Our target was a protein from Enterobacterales that contains a conjugal transfer nickase/helicase domain; the sequence we used may be just one domain of it.

The target: MRPGEAFWQWLVTGCRSGSLIPNKPDGRIHLVAGYVFLRAPGIFHQYLTETNVPGEDKARLQKAFERLGHHRQDNGTMYTCQLYQNEQREGRFQKLSGYLVLASKIFKGDNNPGDNPLLIVI

The starting binder, 92 residues long: MLEAYLEEFERLLRKADRMYERDMRELRSSGRSSREAERAVVEFYRKMLEDALYLFLDQVRRDFPGERGYARREAEREIRETLSSRFRRLFQ

This is the structural model for those sequences.
Amino acid sequence: MRPGEAFWQWLVTGCRSGSLIPNKPDGRIHLVAGYVFLRAPGIFHQYLTETNVPGEDKARLQKAFERLGHHRQDNGTMYTCQLYQNEQREGRFQKLSGYLVLASKIFKGDNNPGDNPLLIVI
Amino acid sequence: MLEAYLEEFERLLRKADRMYERDMRELRSSGRSSREAERAVVEFYRKMLEDALYLFLDQVRRDFPGERGYARREAEREIRETLSSRFRRLFQ
């Protein structure tokens, strides 16, 4: 299986089975307004760590994912979000970069998790 | 300082507008448009508008607590007017 396809299958299978839980504070997978936000490069690092794939380069994997074309593409390849630690959005936030993918490509039907209320799209 | 927040707000709105137009155009031209896919594009656009407003209001609240009450109210009114037409168009 090609590396990008293996990563994609891991992501979809993990999200559907519950082994990958979205919307965790330190997580790389978040729901936002009908899309899944995949924090990069961290999500690829997580895949390589969890699947123990020898010799695979994070940068090459990221480009292989991009070639699949599942993510939303505009003038740039990635989107930026701010992730807060509380719903009042008080205090500091993390600036995250990543990909947006329609949630229907990862989750079946109405089986979507709820949006992460801590995430602001910028 | 208030002007800087207004400029950032407008930048975020222009970004939201461009992303909406591109995403919708790509969906429709690809022949893969579906009710669910178009609704997701609309909802993401709404999220970006709401987040832009939130960021502006939060920044103003923190930096101008009661100070420049008239100028603050005028800026907030202008922003709400700017947003209302975009929201109205989305909801038809």

The site lay largely on the target's strands, which presented Val32, Tyr35, Leu100, Ile120 and Val121. Around them were loops bearing Ala33, Arg72, Asp74, Arg89 and Asp115, and a helix bearing Ser104.

Please keep in mind that every structure and binding effect here was computed, and none was measured. A script made each mutant from the best design so far, which I'll call the template, and only an improvement replaced it. At the outset, the model could not place the binder on the target with confidence.

## Mutant 1: Leu12→Phe

We began in the binder's first helix with Leu12→Phe. Without a reliable pose, the leucine had no known partners. From what the model said, the swap likely diminished binding. The larger ring brought no trustworthy placement, so contacts could not tell us why.

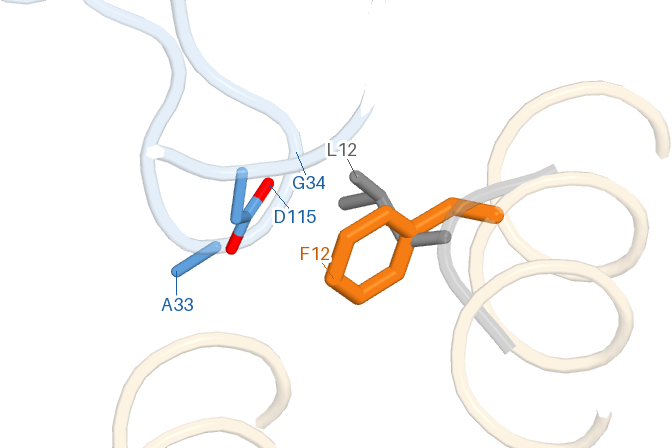
Leu12→Phe near target Ala33, Gly34 and Asp115, with the old binder overlaid on the new pose; the old side chain is gray, the new one orange and the target blue. In every panel, a dashed line is a polar contact in that particular model; some don't hold up in repeat predictions, and the text doesn't count them.

## Mutant 2: Glu26→Phe and Lys47→Glu

Next came Glu26→Phe in the first helix and Lys47→Glu in the second, again with no known partners. The model suggested that the pair left affinity lower than before. The pose stayed uncertain, and neither swap could be singled out.

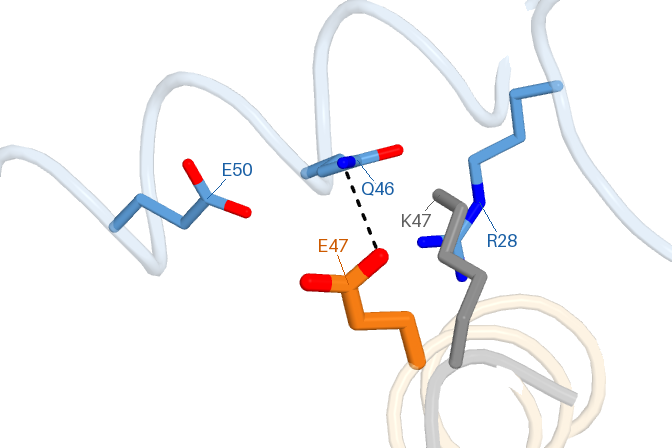
Lys47→Glu near target Arg28, Gln46 and Glu50, with the old binder overlaid on the new pose.

## Mutant 3: Met48→Phe

Met48→Phe exchanged a flexible side chain in the second helix, its contacts unknown, for a rigid ring. In the prediction, this appeared detrimental to binding. There was still no dependable interface to explain it.

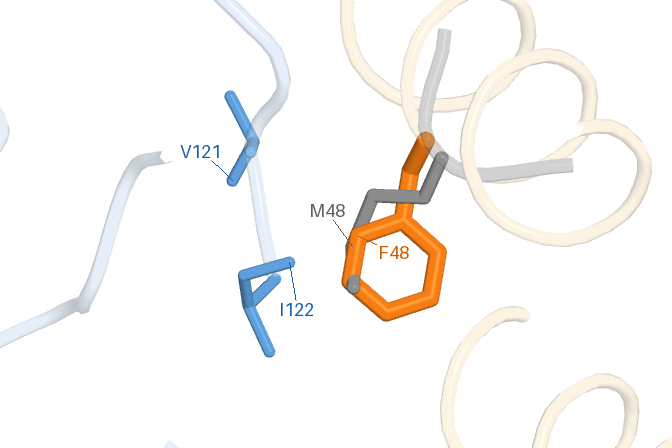
Met48→Phe beside target Val121 and Ile122.

## Mutant 4: Lys15→Ile and Tyr54→Gly

Here Lys15→Ile in the first helix accompanied Tyr54→Gly in the second, neither position having established contacts. With these swaps, predicted affinity fell, and the binder remained unplaced. Glycine tends to destabilize helices, which may have contributed.

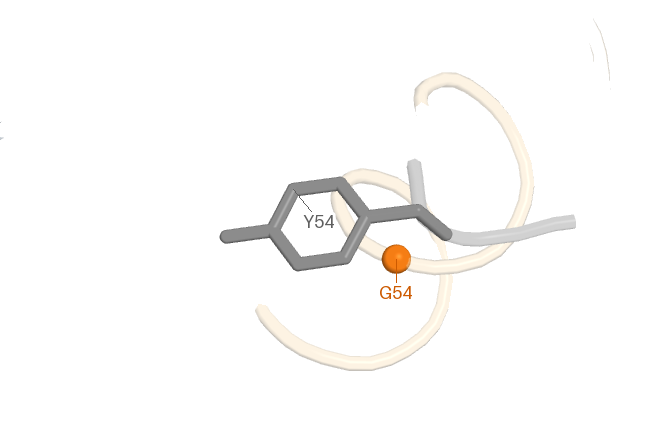
Tyr54→Gly, with the old binder overlaid on the new pose and no target residue near enough to draw.

## Mutant 5: Arg22→Lys and Glu43→Arg

Arg22→Lys kept a positive charge in the first helix, while Glu43→Arg reversed a charge in the second. Neither old residue had known partners. Should both be adopted, the model said, the target would be held far more tightly. This became the template.

Now we had a pose to look at. The binder's Arg43 lay against target Ala33 and formed a salt bridge with Asp115, an acid that glutamate would presumably repel. The binder's Lys22 hydrogen-bonded to the backbone of target Gln73 and leaned on Arg72 despite their like charges. The salt bridge was an attractive explanation, but the swaps came together and shared the credit.

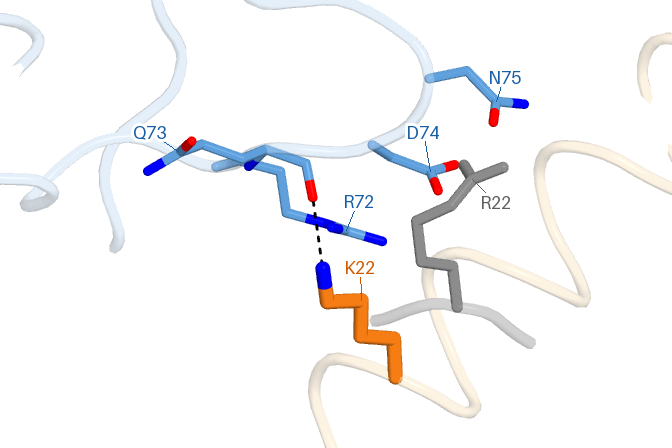
Arg22→Lys beside target Arg72, Gln73, Asp74 and Asn75.

## Mutant 6: Leu12→Val and Met19→Thr

Leu12→Val and Met19→Thr shortened two first-helix side chains. The leucine had grazed target Ile122, and the methionine had rested on Arg72 and Tyr79. The resulting binder was predicted to be far looser than the template.

Thr19 kept target Arg72 and hydrogen-bonded to Asp74, but lost Tyr79. Val12 had no lasting contact, and the binder's Lys15 lost its hydrogen bond to the Ile122 backbone. Perhaps one new polar contact could not repay these losses; both new residues also suit helices less well.

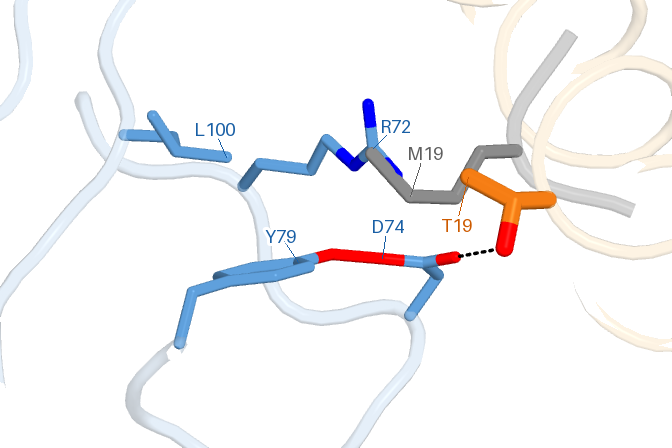
Met19→Thr among target Arg72, Asp74, Tyr79 and Leu100.

## Mutant 7: Arg43→Glu and Leu55→Ile

In the second helix, Arg43→Glu replaced the partner of target Ala33 and Asp115, and Leu55→Ile reshaped a residue lying against Ile120. From what the model said, the pair likely diminished binding greatly. The pose became unreliable again. An acid facing Asp115 was a plausible cause, though isoleucine's different branching could also have mattered.

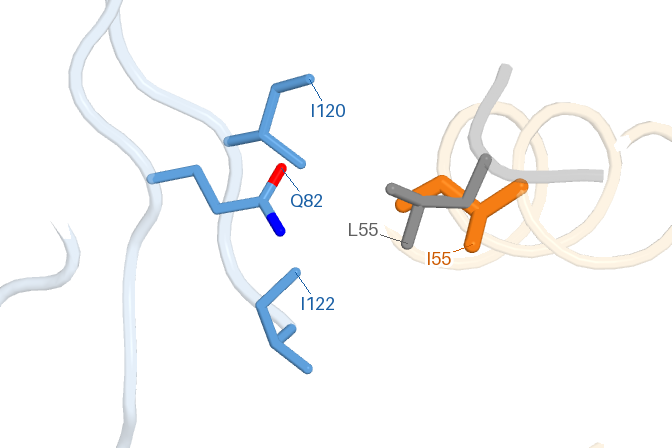
Leu55→Ile near target Gln82, Ile120 and Ile122.

## Mutant 8: Phe9→Leu

Phe9→Leu changed a first-helix residue that had no persistent contact with the target. The model suggested that it left affinity higher than before, and it joined the template.

Leu9 made no lasting contact either, although the binder's Met19 shifted from target Tyr79 to Tyr35. The helices may have settled differently, but the contacts offered no direct explanation.

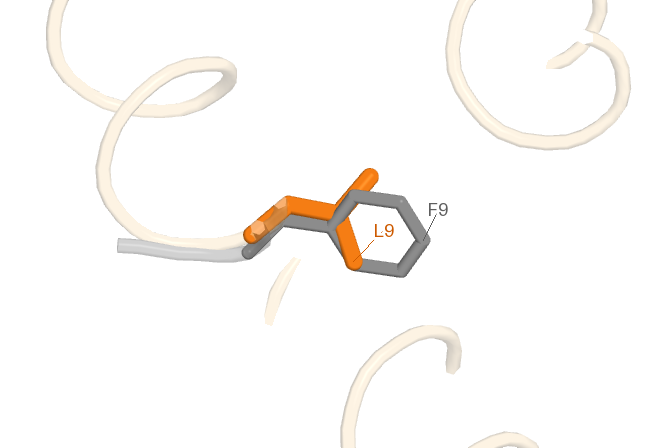
Phe9→Leu, with no target residue near enough to draw.

## Mutant 9: Asp51→Tyr and Tyr54→Met

Asp51→Tyr and Tyr54→Met altered second-helix residues that both lay against target Ile120. The aspartate had also hydrogen-bonded to the Val121 backbone, while the tyrosine had rested on Arg89 and bonded to its backbone. Together the swaps appeared severely detrimental to predicted binding.

No credible pose survived. Methionine has no hydroxyl, and tyrosine is much bulkier than aspartate, so both backbone bonds may have been sacrificed.

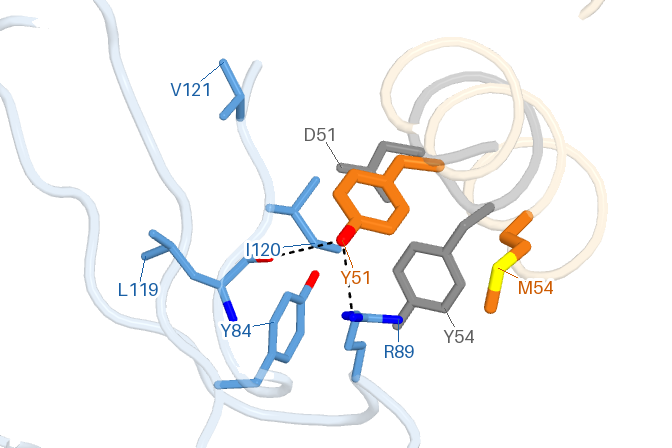
Asp51→Tyr and Tyr54→Met among target Tyr84, Arg89, Leu119, Ile120 and Val121.

## Mutant 10: Asp23→Met

Consider Asp23→Met, in the first helix. The aspartate had nestled against target Arg72 in a salt bridge and hydrogen-bonded to Tyr35. With this swap, computed affinity fell sharply.

The model could no longer place the binder reliably. Because this was a single swap, it gave good evidence that the position mattered, probably because one carboxylate satisfied two partners that methionine could not.

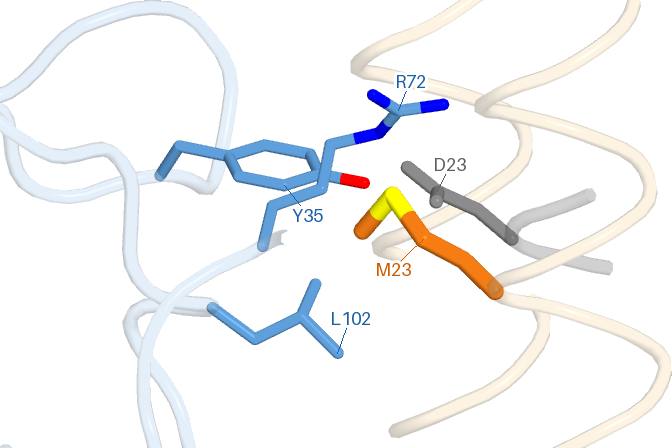
Asp23→Met near target Tyr35, Arg72 and Leu102, overlaid on the template's pose.

## Mutant 11: Leu12→Arg and Arg43→Glu

This time Arg43→Glu came with Leu12→Arg. The old arginine had engaged target Ala33 and Asp115, and the leucine had just brushed Ile122. Were both adopted, the model said, the target would be held far more weakly.

Arg12 found no regular partner, and Glu43 only skimmed target Ala33, with no salt bridge. The binder's Met19 moved back from target Tyr35 to Tyr79, and its Lys22 met Asp74. Losing the charge pair again looked costly, though the accompanying swap prevented a clean test.

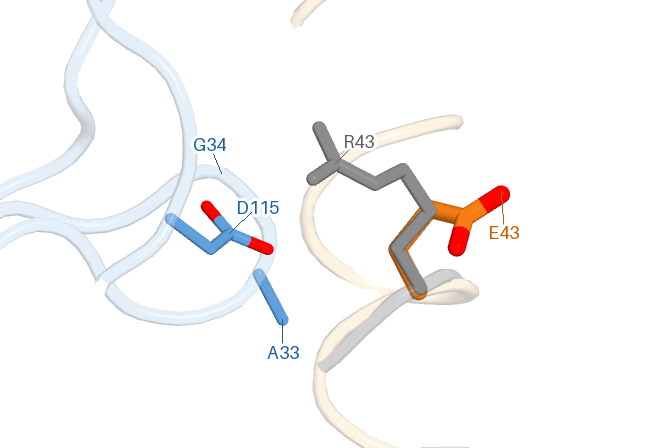
Arg43→Glu beside target Ala33, Gly34 and Asp115.

## Mutant 12: Lys22→Glu and Tyr54→Ala

Lys22→Glu reversed the charge on a residue bonded to the target's Gln73 backbone, and Tyr54→Ala removed the ring resting on Arg89 and Ile120. The prediction was a far looser binder than the template.

Confidence in the pose disappeared. Glutamate cannot donate a hydrogen bond to a backbone carbonyl, and alanine covers little surface, so either could have been responsible.

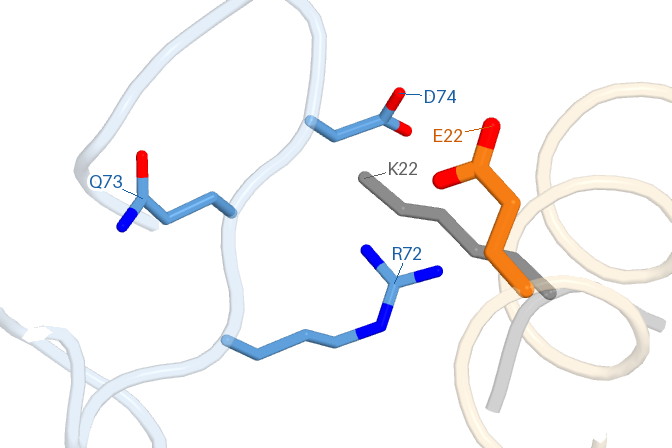
Lys22→Glu near target Arg72, Gln73 and Asp74, overlaid on the template's pose.

## Mutant 13: Lys22→Arg and Leu27→Val

Lys22→Arg and Leu27→Val were both conservative swaps in the first helix. The lysine had bonded to the target's Gln73 backbone, and the leucine had pressed against Leu102. From what the model said, they likely diminished binding greatly.

Arg22 merely brushed target Asp74, and Val27 hardly reached Leu102. The binder's Asp51 gained a salt bridge with target Arg89, but its Met19 left Tyr35 and its Lys47 left Val121. Keeping charge and hydrophobicity was apparently not enough when shape changed.

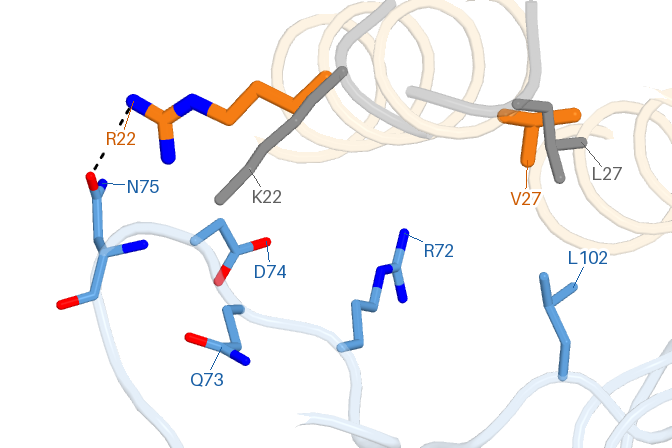
Lys22→Arg and Leu27→Val near target Arg72, Gln73, Asp74, Asn75 and Leu102.

## Mutant 14: Asp23→Ser and Phe44→Trp

Asp23→Ser changed the partner of target Tyr35 and Arg72. Alongside it, Phe44→Trp enlarged a second-helix ring seated among Val32, Ala33, Tyr35, Leu100 and Val121. The model suggested that these left affinity far lower than before.

The pose was no longer dependable. Serine, like methionine earlier, could not form the salt bridge, and that alone might have sufficed. Tryptophan may also have crowded the pocket.

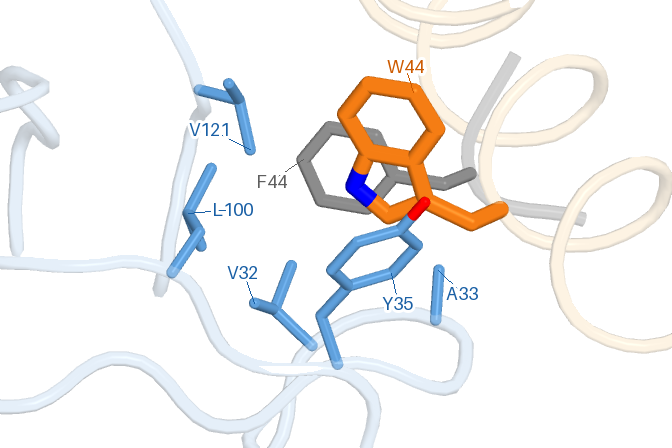
Phe44→Trp among target Val32, Ala33, Tyr35, Leu100 and Val121, overlaid on the template's pose.

## Mutant 15: Ala37→Asn and Arg61→Lys

Ala37→Asn and Arg61→Lys both lay in the second helix. The alanine had lightly touched target Leu102, and the arginine had no stable partner. In the prediction, the pair appeared beneficial to binding, and both entered the template.

Asn37 hydrogen-bonded to target Ser104, Lys61 stayed unengaged, and the binder's Met19 lost Tyr35. An amide reaching a hydroxyl was the likelier reason for the gain, though it was never tested alone.

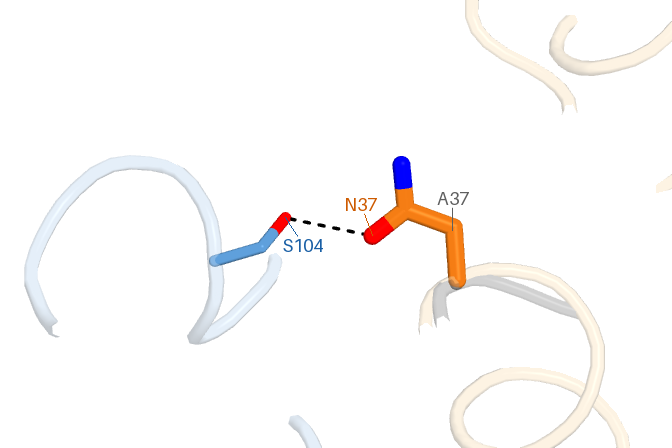
Ala37→Asn beside target Ser104.

## Mutant 16: Glu26→Asn

Glu26→Asn removed a first-helix charge that had no regular contact with the target. With this swap, modelled affinity fell.

Asn26 made no lasting contact either. Elsewhere, the binder's Lys15 gained contact with target Ile122 and its Asp51 paired with Arg89. But its Lys47 left Val121, and Asp51 and Tyr54 lost their backbone hydrogen bonds. The effect was presumably indirect, perhaps because asparagine favors helices less than glutamate does.

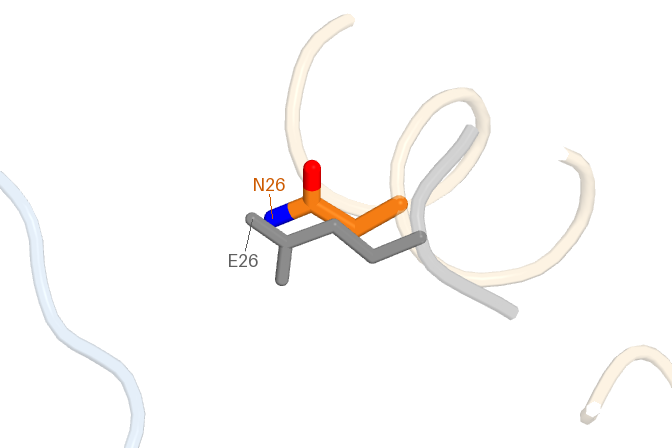
Glu26→Asn, with no target residue near enough to draw.

## What the target wanted

The best design was mutant 15, carrying Phe9→Leu, Arg22→Lys, Ala37→Asn, Glu43→Arg and Arg61→Lys. It had a confidently modelled interface and was predicted to bind far better than the start.

Its sequence: MLEAYLEELERLLRKADRMYEKDMRELRSSGRSSRENERAVVRFYRKMLEDALYLFLDQVKRDFPGERGYARREAEREIRETLSSRFRRLFQ

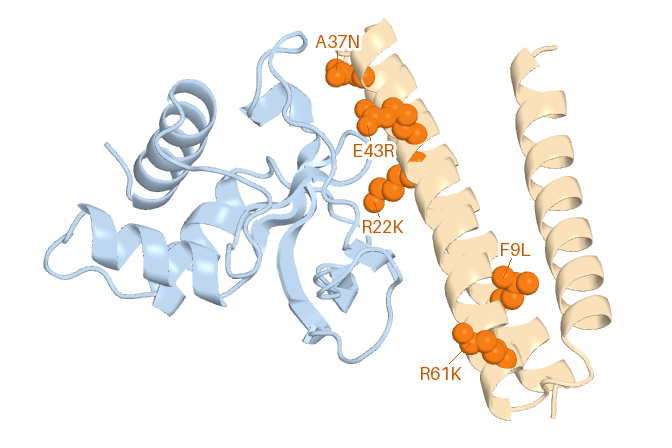
The final complex, with the target pale blue, the binder pale orange and the changed side chains as orange spheres.

So what did the predictions favor? At the center, the binder's Phe44 filled a hydrophobic patch around target Val32, Tyr35, Leu100 and Val121, helped by the long chain of Lys47. On either side, charges were matched: an acid at binder position 23 for target Arg72 and Tyr35, arginine at 43 for Asp115, and lysine at 22 for Asp74. Hydrogen bonds tied the binder's Lys15, Lys22, Phe44, Lys47, Asp51 and Tyr54 to the target's backbone, and Asn37 to Ser104. The binder's Met19 covered target Arg72, while Tyr54 and Leu55 covered Ile120.

The clearest thing to avoid was losing the acid at binder position 23. On evidence from paired swaps, the predictions also disfavored acids at 22 or 43, shorter side chains at 19 or 27, and replacing Asp51 or Tyr54. Positions 9 and 26 mattered without steadily touching the target, so the predictions favored care with the helices as well as with their contacts.